Tuning a minibinder along an exposed strand of a DUF6036 protein

The binder covers the edge of a beta strand and the loops around it on its target, a DUF6036 domain-containing protein from Actinomycetota. This surface offers backbone groups for hydrogen bonding, a hydrophobic patch and scattered charges.

The target sequence is: MEFDRDFSEFVALLARHDVRYMIVGGYALAAHGLPRATGDLDAWIWTDSANADRLLAALAEFGFGDVGIEHDDLTSDDCVVQLGYPPYRIDLLTQISGVDFDAAWTRHIEVVLGGVVVPFIGRDDLIVNKRATGRPQDVADVLRLTGDAPTVDDDRF

The starting minibinder, 94 residues long, is: MFRFRYEKKKRYFLIVPANLSKEEKRKIIREYVEEVLEEEEEEEEEEYEIEEDEDELTVKFPHDNGEVAYERRVKAEDLNGPFKIVIDIYREER

Co-folded model of the target and the binder:
């Protein structure tokens, strides 16, 4: 698995600032054996107060320091921060469906990418998240993760 | 924004690291509003009206029964090169 250069730089900054997060979404599917084309990096953020401060510092170093994202936004479970514009966007999510962050953290997996330890949501929690989201593609992803269905292409669904 | 009958549910930030024309910014605002609405709503026929005024878009959202339930003003904030769009989603409190 390889990241785009901007994604690699971003996760290196998150690691340097000791930000707690987990990769979810399309890159997490790839980490669990279901690779498909994805343009966005989806990061699920721990909404702890000290973690929010460390994330703001990492964002500032990445070039997004004075953009009006506040500590209260990053400690709330109702915020989505999207950096850039398709096809290469970084999404910071303070909540995902169906899964508790502290519980999922105990089950996360780690992948070393370019000398950086990158935390990914665990397989079972990814399945729970996909079931709770429940869109047709998410249902198809669950069936493939559990071994019950043929491959489903994004373009063909 | 409607008073106590509505509670803020979610906030979206889009930060675009580009110096774009006013017309290009308006297009991105419209496209992003549509993206956020699609993300927040389950599959159903969506009806909304967009009114443009100088520097803002006003989006009027229908209730499930087809009446206009609430409206939002959306504008791009220029950050000296990049720009920011903030969209707050509100739901009727039960």
């Amino acid at each position: 698995m390889e990241f785009d250069r901007d994604f690699s730089e971003f996760v290196a900054l998150l690691a340097r600032h000791d930000v707690r997060y987990m990769i979810v979404g399309g890159y997490a599917l790839a980490a669990h054996g279901l690779p498909r084309a994805t343009g966005d990096l989806d990061a699920w953020i721990w909404t702890d107060s000290a973690n929010a401060d460390r994330l703001l510092a990492a964002l500032a170093e990445f070039g997004f320091g004075d953009v009006g994202i506040e500590h209260d936004d990053l400690t709330s479970d109702d915020c989505v921060v999207q950096l850039g514009y398709p096809p290469y966007r970084i999404d910071l999510l303070t909540q995902i469906s169906g899964v508790d962050f502290d519980a999922a953290w105990t089950r996360h997996i780690e992948v070393v990418l370019g000398g950086v330890v990158v935390p990914f949501i665990g397989r079972d929690d990814l399945i729970v998240n996909k079931r709770a989201t429940g869109r047709p593609q998410d249902v198809a992803d669950v069936l493939r993760l559990t071994g019950d269905a043929p491959t489903v292409d994004d373009d063909r669904f | 924004m409607f008073r106590f009958r509505y509670e803020k549910k979610k906030r979206y930030f889009l930060i675009v690291p580009a110096n774009l024309s006013k017309e290009e910014k308006r297009k991105i605002i419209r496209e992003y509003v549509e993206e956020v609405l699609e993300e927040e709503e389950e599959e159903e026929e969506e009806e909304y009206e967009i009114e443009e005024d100088e520097d803002e878009l006003t989006v009027k959202f229908p209730h499930d029964n087809g009446e206009v339930a609430y409206e939002r003003r959306v504008k791009a904030e220029d950050l000296n090169g990049p720009f920011k769009i903030v969209i707050d989603i509100y739901r009727e409190e039960r």

The binder's first strand pairs with the target backbone from Asp78 to Gly84, while its first helix reaches target Gln82, Tyr85, Arg89 and Arg135. In each round, a script makes swaps in the best binder so far, the incumbent. All structures and binding outcomes here are computed, not measured.

Round 1 tries p.Pro82Arg/p.Ile87Val, a variant predicted to bind more strongly than the start. In the binder's fifth strand, Pro82 has no lasting target contact, whereas Arg82 hydrogen bonds to the backbone of target Gly63 and lies against Phe64 and Val67. Binder position 87 stays out of the interface. Binder Asn80 also picks up target Gly65 and Asp66, though binder Lys84 loses its hydrogen bond to target Val67. Better coverage of this loop plausibly explains the gain, and both swaps are kept.

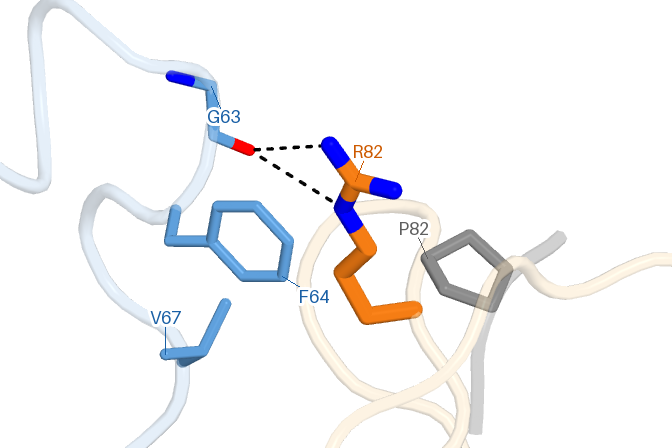
The p.Pro82Arg swap beside target Gly63, Phe64 and Val67, with the old side chain gray, the new one orange and target residues blue. Dashes in these pictures mark polar contacts in a single prediction; the discussion ignores those that don't recur across predictions.

In round 2, a first look at p.Val16His/p.Glu39Ala suggests that it badly hurts predicted binding. The incumbent's first-strand Val16 rests on target Gly84 and Tyr85, and its helix residue Glu39 forms a salt bridge with target Arg135. Histidine is bulkier and more polar than valine, and alanine cannot pair with a charge. Either could matter, but the variant has no reliable modelled placement to inspect.

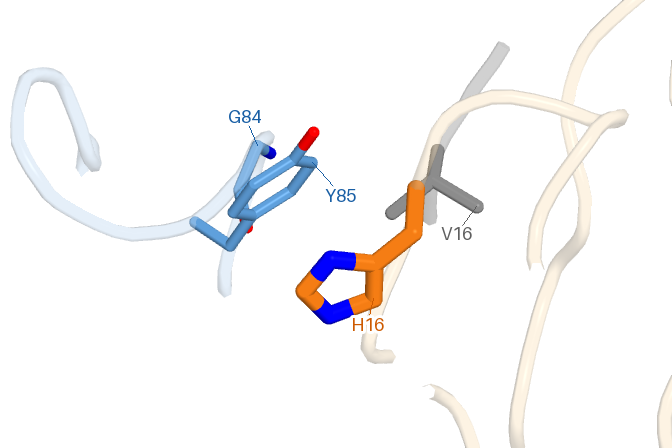
The p.Val16His swap with target Gly84 and Tyr85.

Should the binder carry round 3's p.Tyr32Phe/p.Lys84Ala, its affinity is expected to fall steeply. Binder Tyr32, on the helix, hydrogen bonds to target Gln82, while binder Lys84 only grazes target Val67 and Gly68. That makes the missing tyrosine hydroxyl a suspect, although the new complex is too uncertain to confirm it.

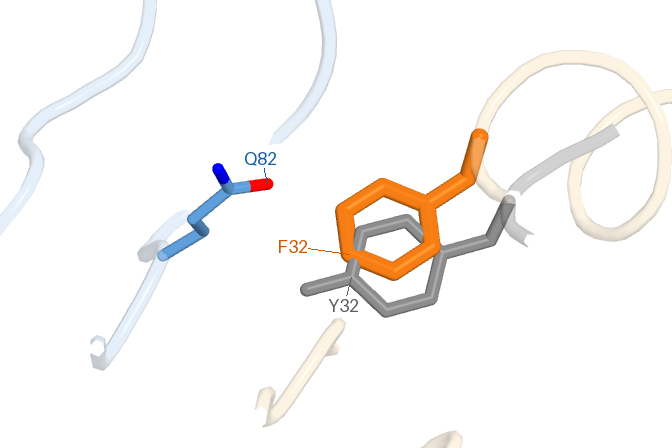
The p.Tyr32Phe swap with target Gln82.

With p.Glu35Arg/p.Glu39Leu in round 4, modelled association is strongly disfavored relative to the incumbent. The two helix glutamates form salt bridges with target Arg89 and Arg135, respectively. Now binder Arg35 puts a positive charge near the first, and Leu39 hardly reaches the second. These arginines appear to want acidic partners.

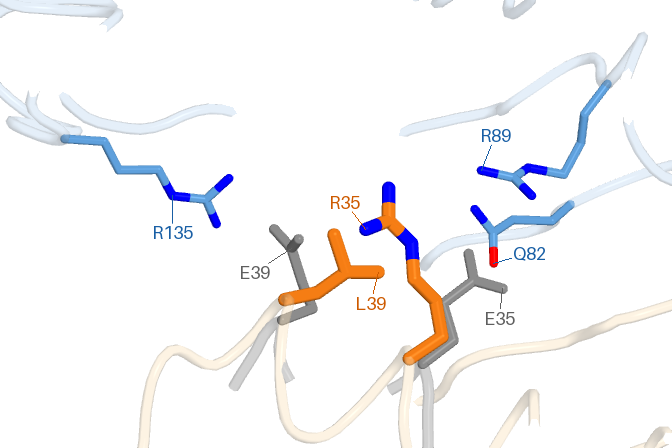
The p.Glu35Arg/p.Glu39Leu swaps with target Gln82, Arg89 and Arg135.

Swap in p.Asn80Arg/p.Arg82His for round 5, and predicted binding ends up about level with the incumbent's. Binder loop residue 80 trades a hydrogen bond to the backbone of target Gly65 for a salt bridge with Asp66. Binder His82 keeps the arginine's contacts with target Gly63, Phe64 and Val67. The trade looks even, and the incumbent stays.

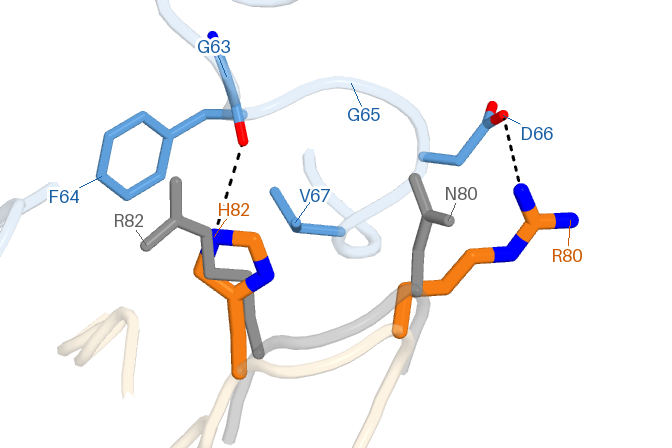
The p.Asn80Arg/p.Arg82His swaps with the target loop from Gly63 to Val67.

Round 6's p.Phe13Leu/p.Arg82Phe variant is expected to bind on par with the incumbent. In the binder's first strand, Leu13 retains the backbone pairing and the packing against target Ile69 and Val81, but gives up Asp73 and Cys79. Binder Phe82 loses the hydrogen bond to target Gly63 yet still covers Phe64 and Val67. Nonpolar contact may be what counts most at both positions. Neither swap is kept.

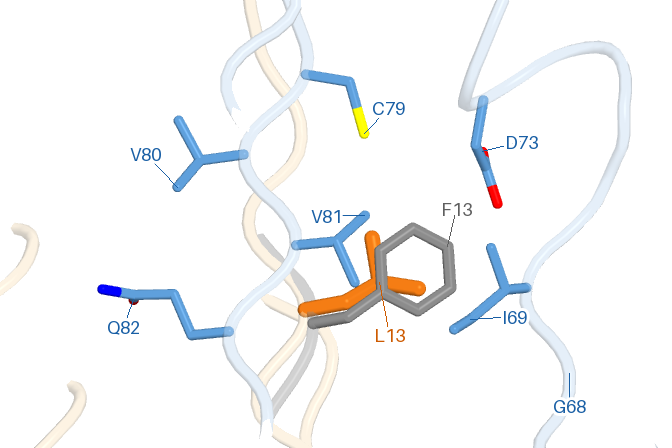
The p.Phe13Leu swap with target residues including Ile69, Asp73, Cys79 and Val81.

A quick check of p.Arg11Leu/p.Val16Thr in round 7 points to a heavy loss of predicted binding. Leucine cannot reproduce the salt bridge from the binder's first-strand Arg11 to target Asp73, and threonine adds a hydroxyl where valine meets target Gly84 and Tyr85. No trustworthy arrangement emerges for this variant, so both explanations remain guesses.

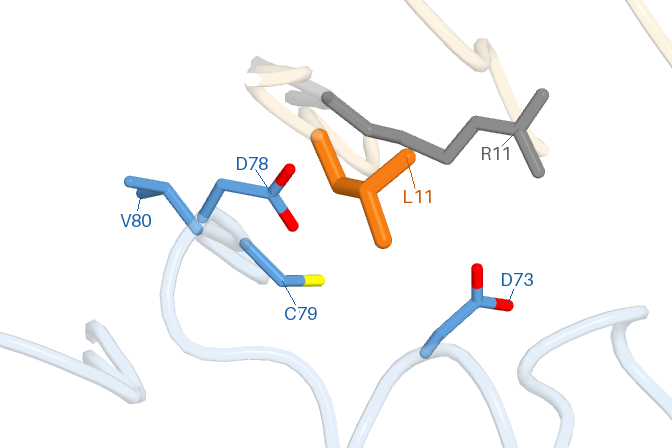
The p.Arg11Leu swap, with the variant laid onto the earlier design's pose, beside target Asp73, Asp78, Cys79 and Val80.

If the binder takes on p.Arg3Pro/p.Ile15Phe/p.Ala69Tyr in round 8, its computed affinity drops sharply. Binder positions 3 and 69 have no persistent target contact before or after. First-strand Phe15 meets the same target residues as isoleucine: Phe64, Val67, Ile69 and Leu83. However, binder Phe13, Asn80 and Arg82 lose their packing against target Ile69, Asp66 and Val67, respectively. The larger ring may wedge its neighbors away, or the other swaps may disturb the fold.

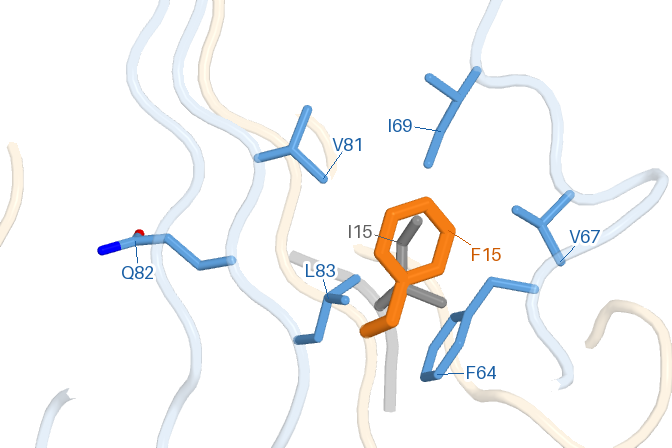
The p.Ile15Phe swap with target residues including Phe64, Val67, Ile69 and Leu83.

For the binder carrying round 9's p.Arg72Leu/p.Leu79Val, predicted association is favored over the incumbent. Both sit in the binder's fourth strand, where position 72 remains off the interface and Val79 touches target Val67, as leucine does. Binder Lys84 regains its hydrogen bond to that residue's backbone. A shorter side chain might let the loop settle, but neither swap is tested alone. This becomes the incumbent.

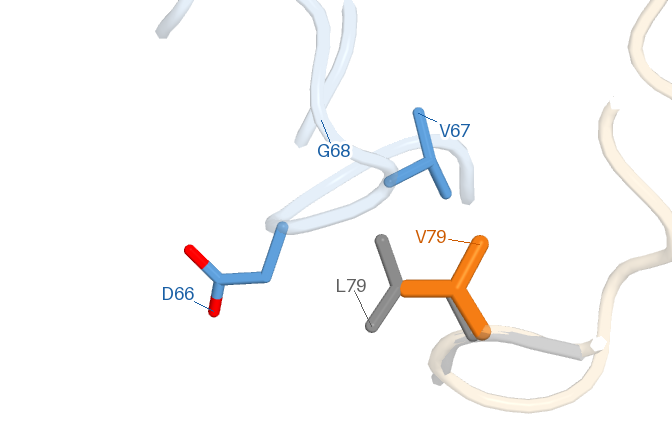
The p.Leu79Val swap with target Asp66, Val67 and Gly68.

The p.Leu20Met/p.Tyr32Arg variant of round 10 is predicted to bind more weakly than the new incumbent. Binder loop residue 20 just brushes target Tyr85 either way. Binder Arg32 still hydrogen bonds to target Gln82, but lacks the tyrosine's packing there and sits close to target Arg89. As in round 4, repulsion is a likely contributor.

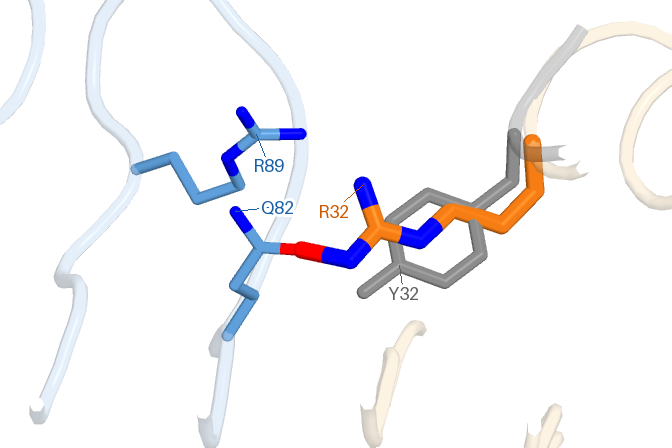
The p.Tyr32Arg swap with target Gln82 and Arg89.

Round 11 brings p.Val16Leu/p.Ile28Leu, which seems neutral for predicted binding. Binder Leu16 still covers target Gly84 and Tyr85, and binder Leu28, on the helix, still leans on that tyrosine. Similar aliphatic side chains apparently do the same job here, and the incumbent is unchanged.

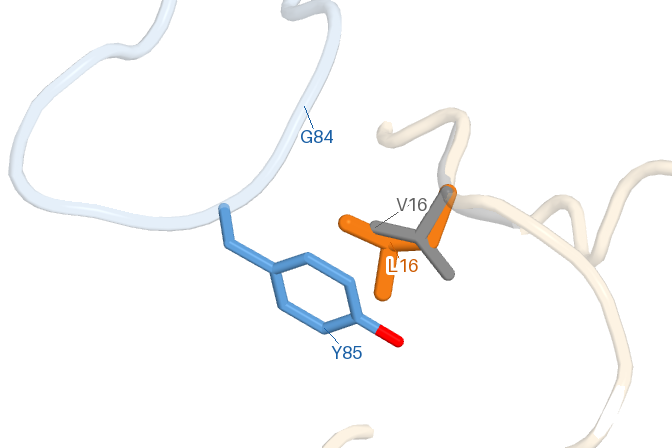
The p.Val16Leu swap with target Gly84 and Tyr85.

Should the binder carry p.Phe13Ala/p.Pro17Ile/p.Lys84Glu, as in round 12, its modelled affinity falls. Binder Ala13 keeps the backbone pairing but loses all of phenylalanine's packing, including the contacts with target Ile69 and Val81 that leucine preserves. Binder residue 17 shifts from target Tyr85 to Phe64, and binder residue 84 moves its hydrogen bond from target Val67 to Gly68. Despite some new contacts elsewhere, binder Val16 and Val79 also lose their packing. The space left at position 13 is a plausible cause among several.

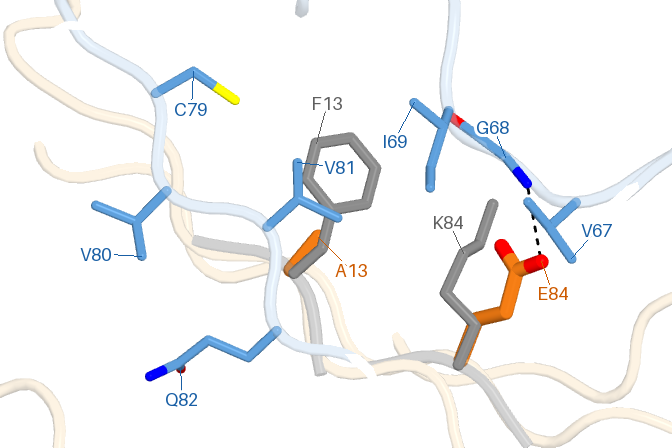
The p.Phe13Ala/p.Lys84Glu swaps with target residues including Val67, Gly68, Ile69 and Val81.

Put in p.Leu14Thr/p.Val16Met for round 13, and the binder comes out far weaker in the prediction. Binder Leu14 lies against target Gln82, which the shorter threonine scarcely reaches. Binder Met16 holds target Tyr85 but not Gly84, and binder Ile15 loses target Leu83. Together, the swaps seem to loosen the first strand's fit.

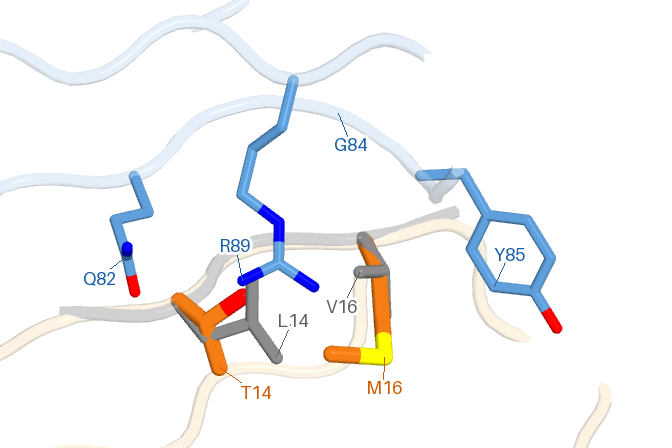
The p.Leu14Thr/p.Val16Met swaps with target Gln82, Gly84, Tyr85 and Arg89.

With round 14's p.Leu14Met/p.Glu35Asp, computed association is disfavored relative to the incumbent. Binder residue 14 moves from target Gln82 to Tyr85, and binder Asp35 lacks glutamate's salt bridge to target Arg89. Aspartate has the same charge but is one carbon shorter, which suggests that reach matters too.

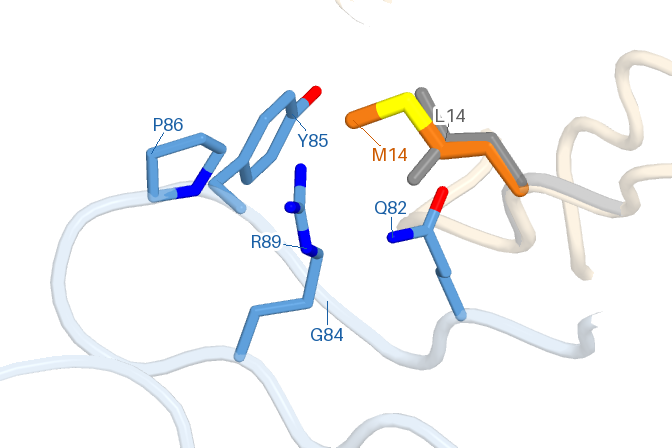
The p.Leu14Met swap with target residues including Gln82, Tyr85 and Arg89.

In round 15, the p.Leu20Ile/p.Val33Ile/p.Phe61Val variant is expected to bind more strongly than the incumbent. Binder residue 20 only skims target Tyr85 before and after, while binder positions 33, in the helix, and 61, in the third strand, make no lasting target contact. The contacts do not explain the gain. All three swaps are kept.

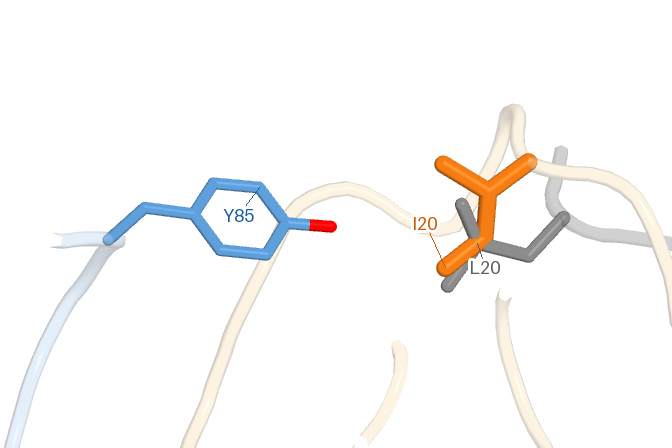
The p.Leu20Ile swap with target Tyr85.

The best design combines the swaps from rounds 1, 9 and 15, and is predicted to bind far better than the start, with a confidently modelled interface. Its sequence is: MFRFRYEKKKRYFLIVPANISKEEKRKIIREYIEEVLEEEEEEEEEEYEIEEDEDELTVKVPHDNGEVAYELRVKAEDVNGRFKIVVDIYREER

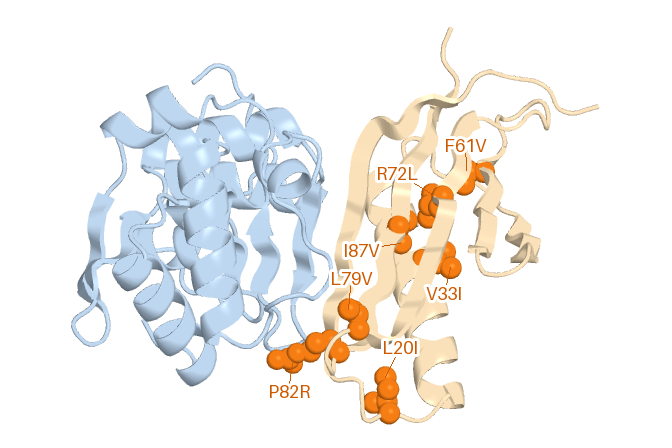
The whole final complex, with the target pale blue, the binder pale orange and side chains that differ from the start as orange spheres.

For this target, the predictions favor a strand that pairs with the exposed backbone through binder residues 11, 13 and 15. Along it, they favor Arg11 opposite target Asp73, a sizeable hydrophobic residue at 13, Leu14 against target Gln82, Ile15 in the hydrophobic patch, and valine or leucine at 16. On the binder's helix, they favor isoleucine or leucine at 28, Tyr32 against target Gln82, and glutamates at 35 and 39 to reach target Arg89 and Arg135. Binder residues 79, 80, 82 and 84 cover the target loop around Val67, with arginine, histidine and phenylalanine all apparently large enough at 82.

Because the swaps come in groups, the warnings are inferences. The predictions argue against positive charge near target Arg89, removing or shortening the binder's salt-bridging side chains, small residues at binder positions 13 and 14, an aromatic ring at 15, and polar residues or methionine at 16.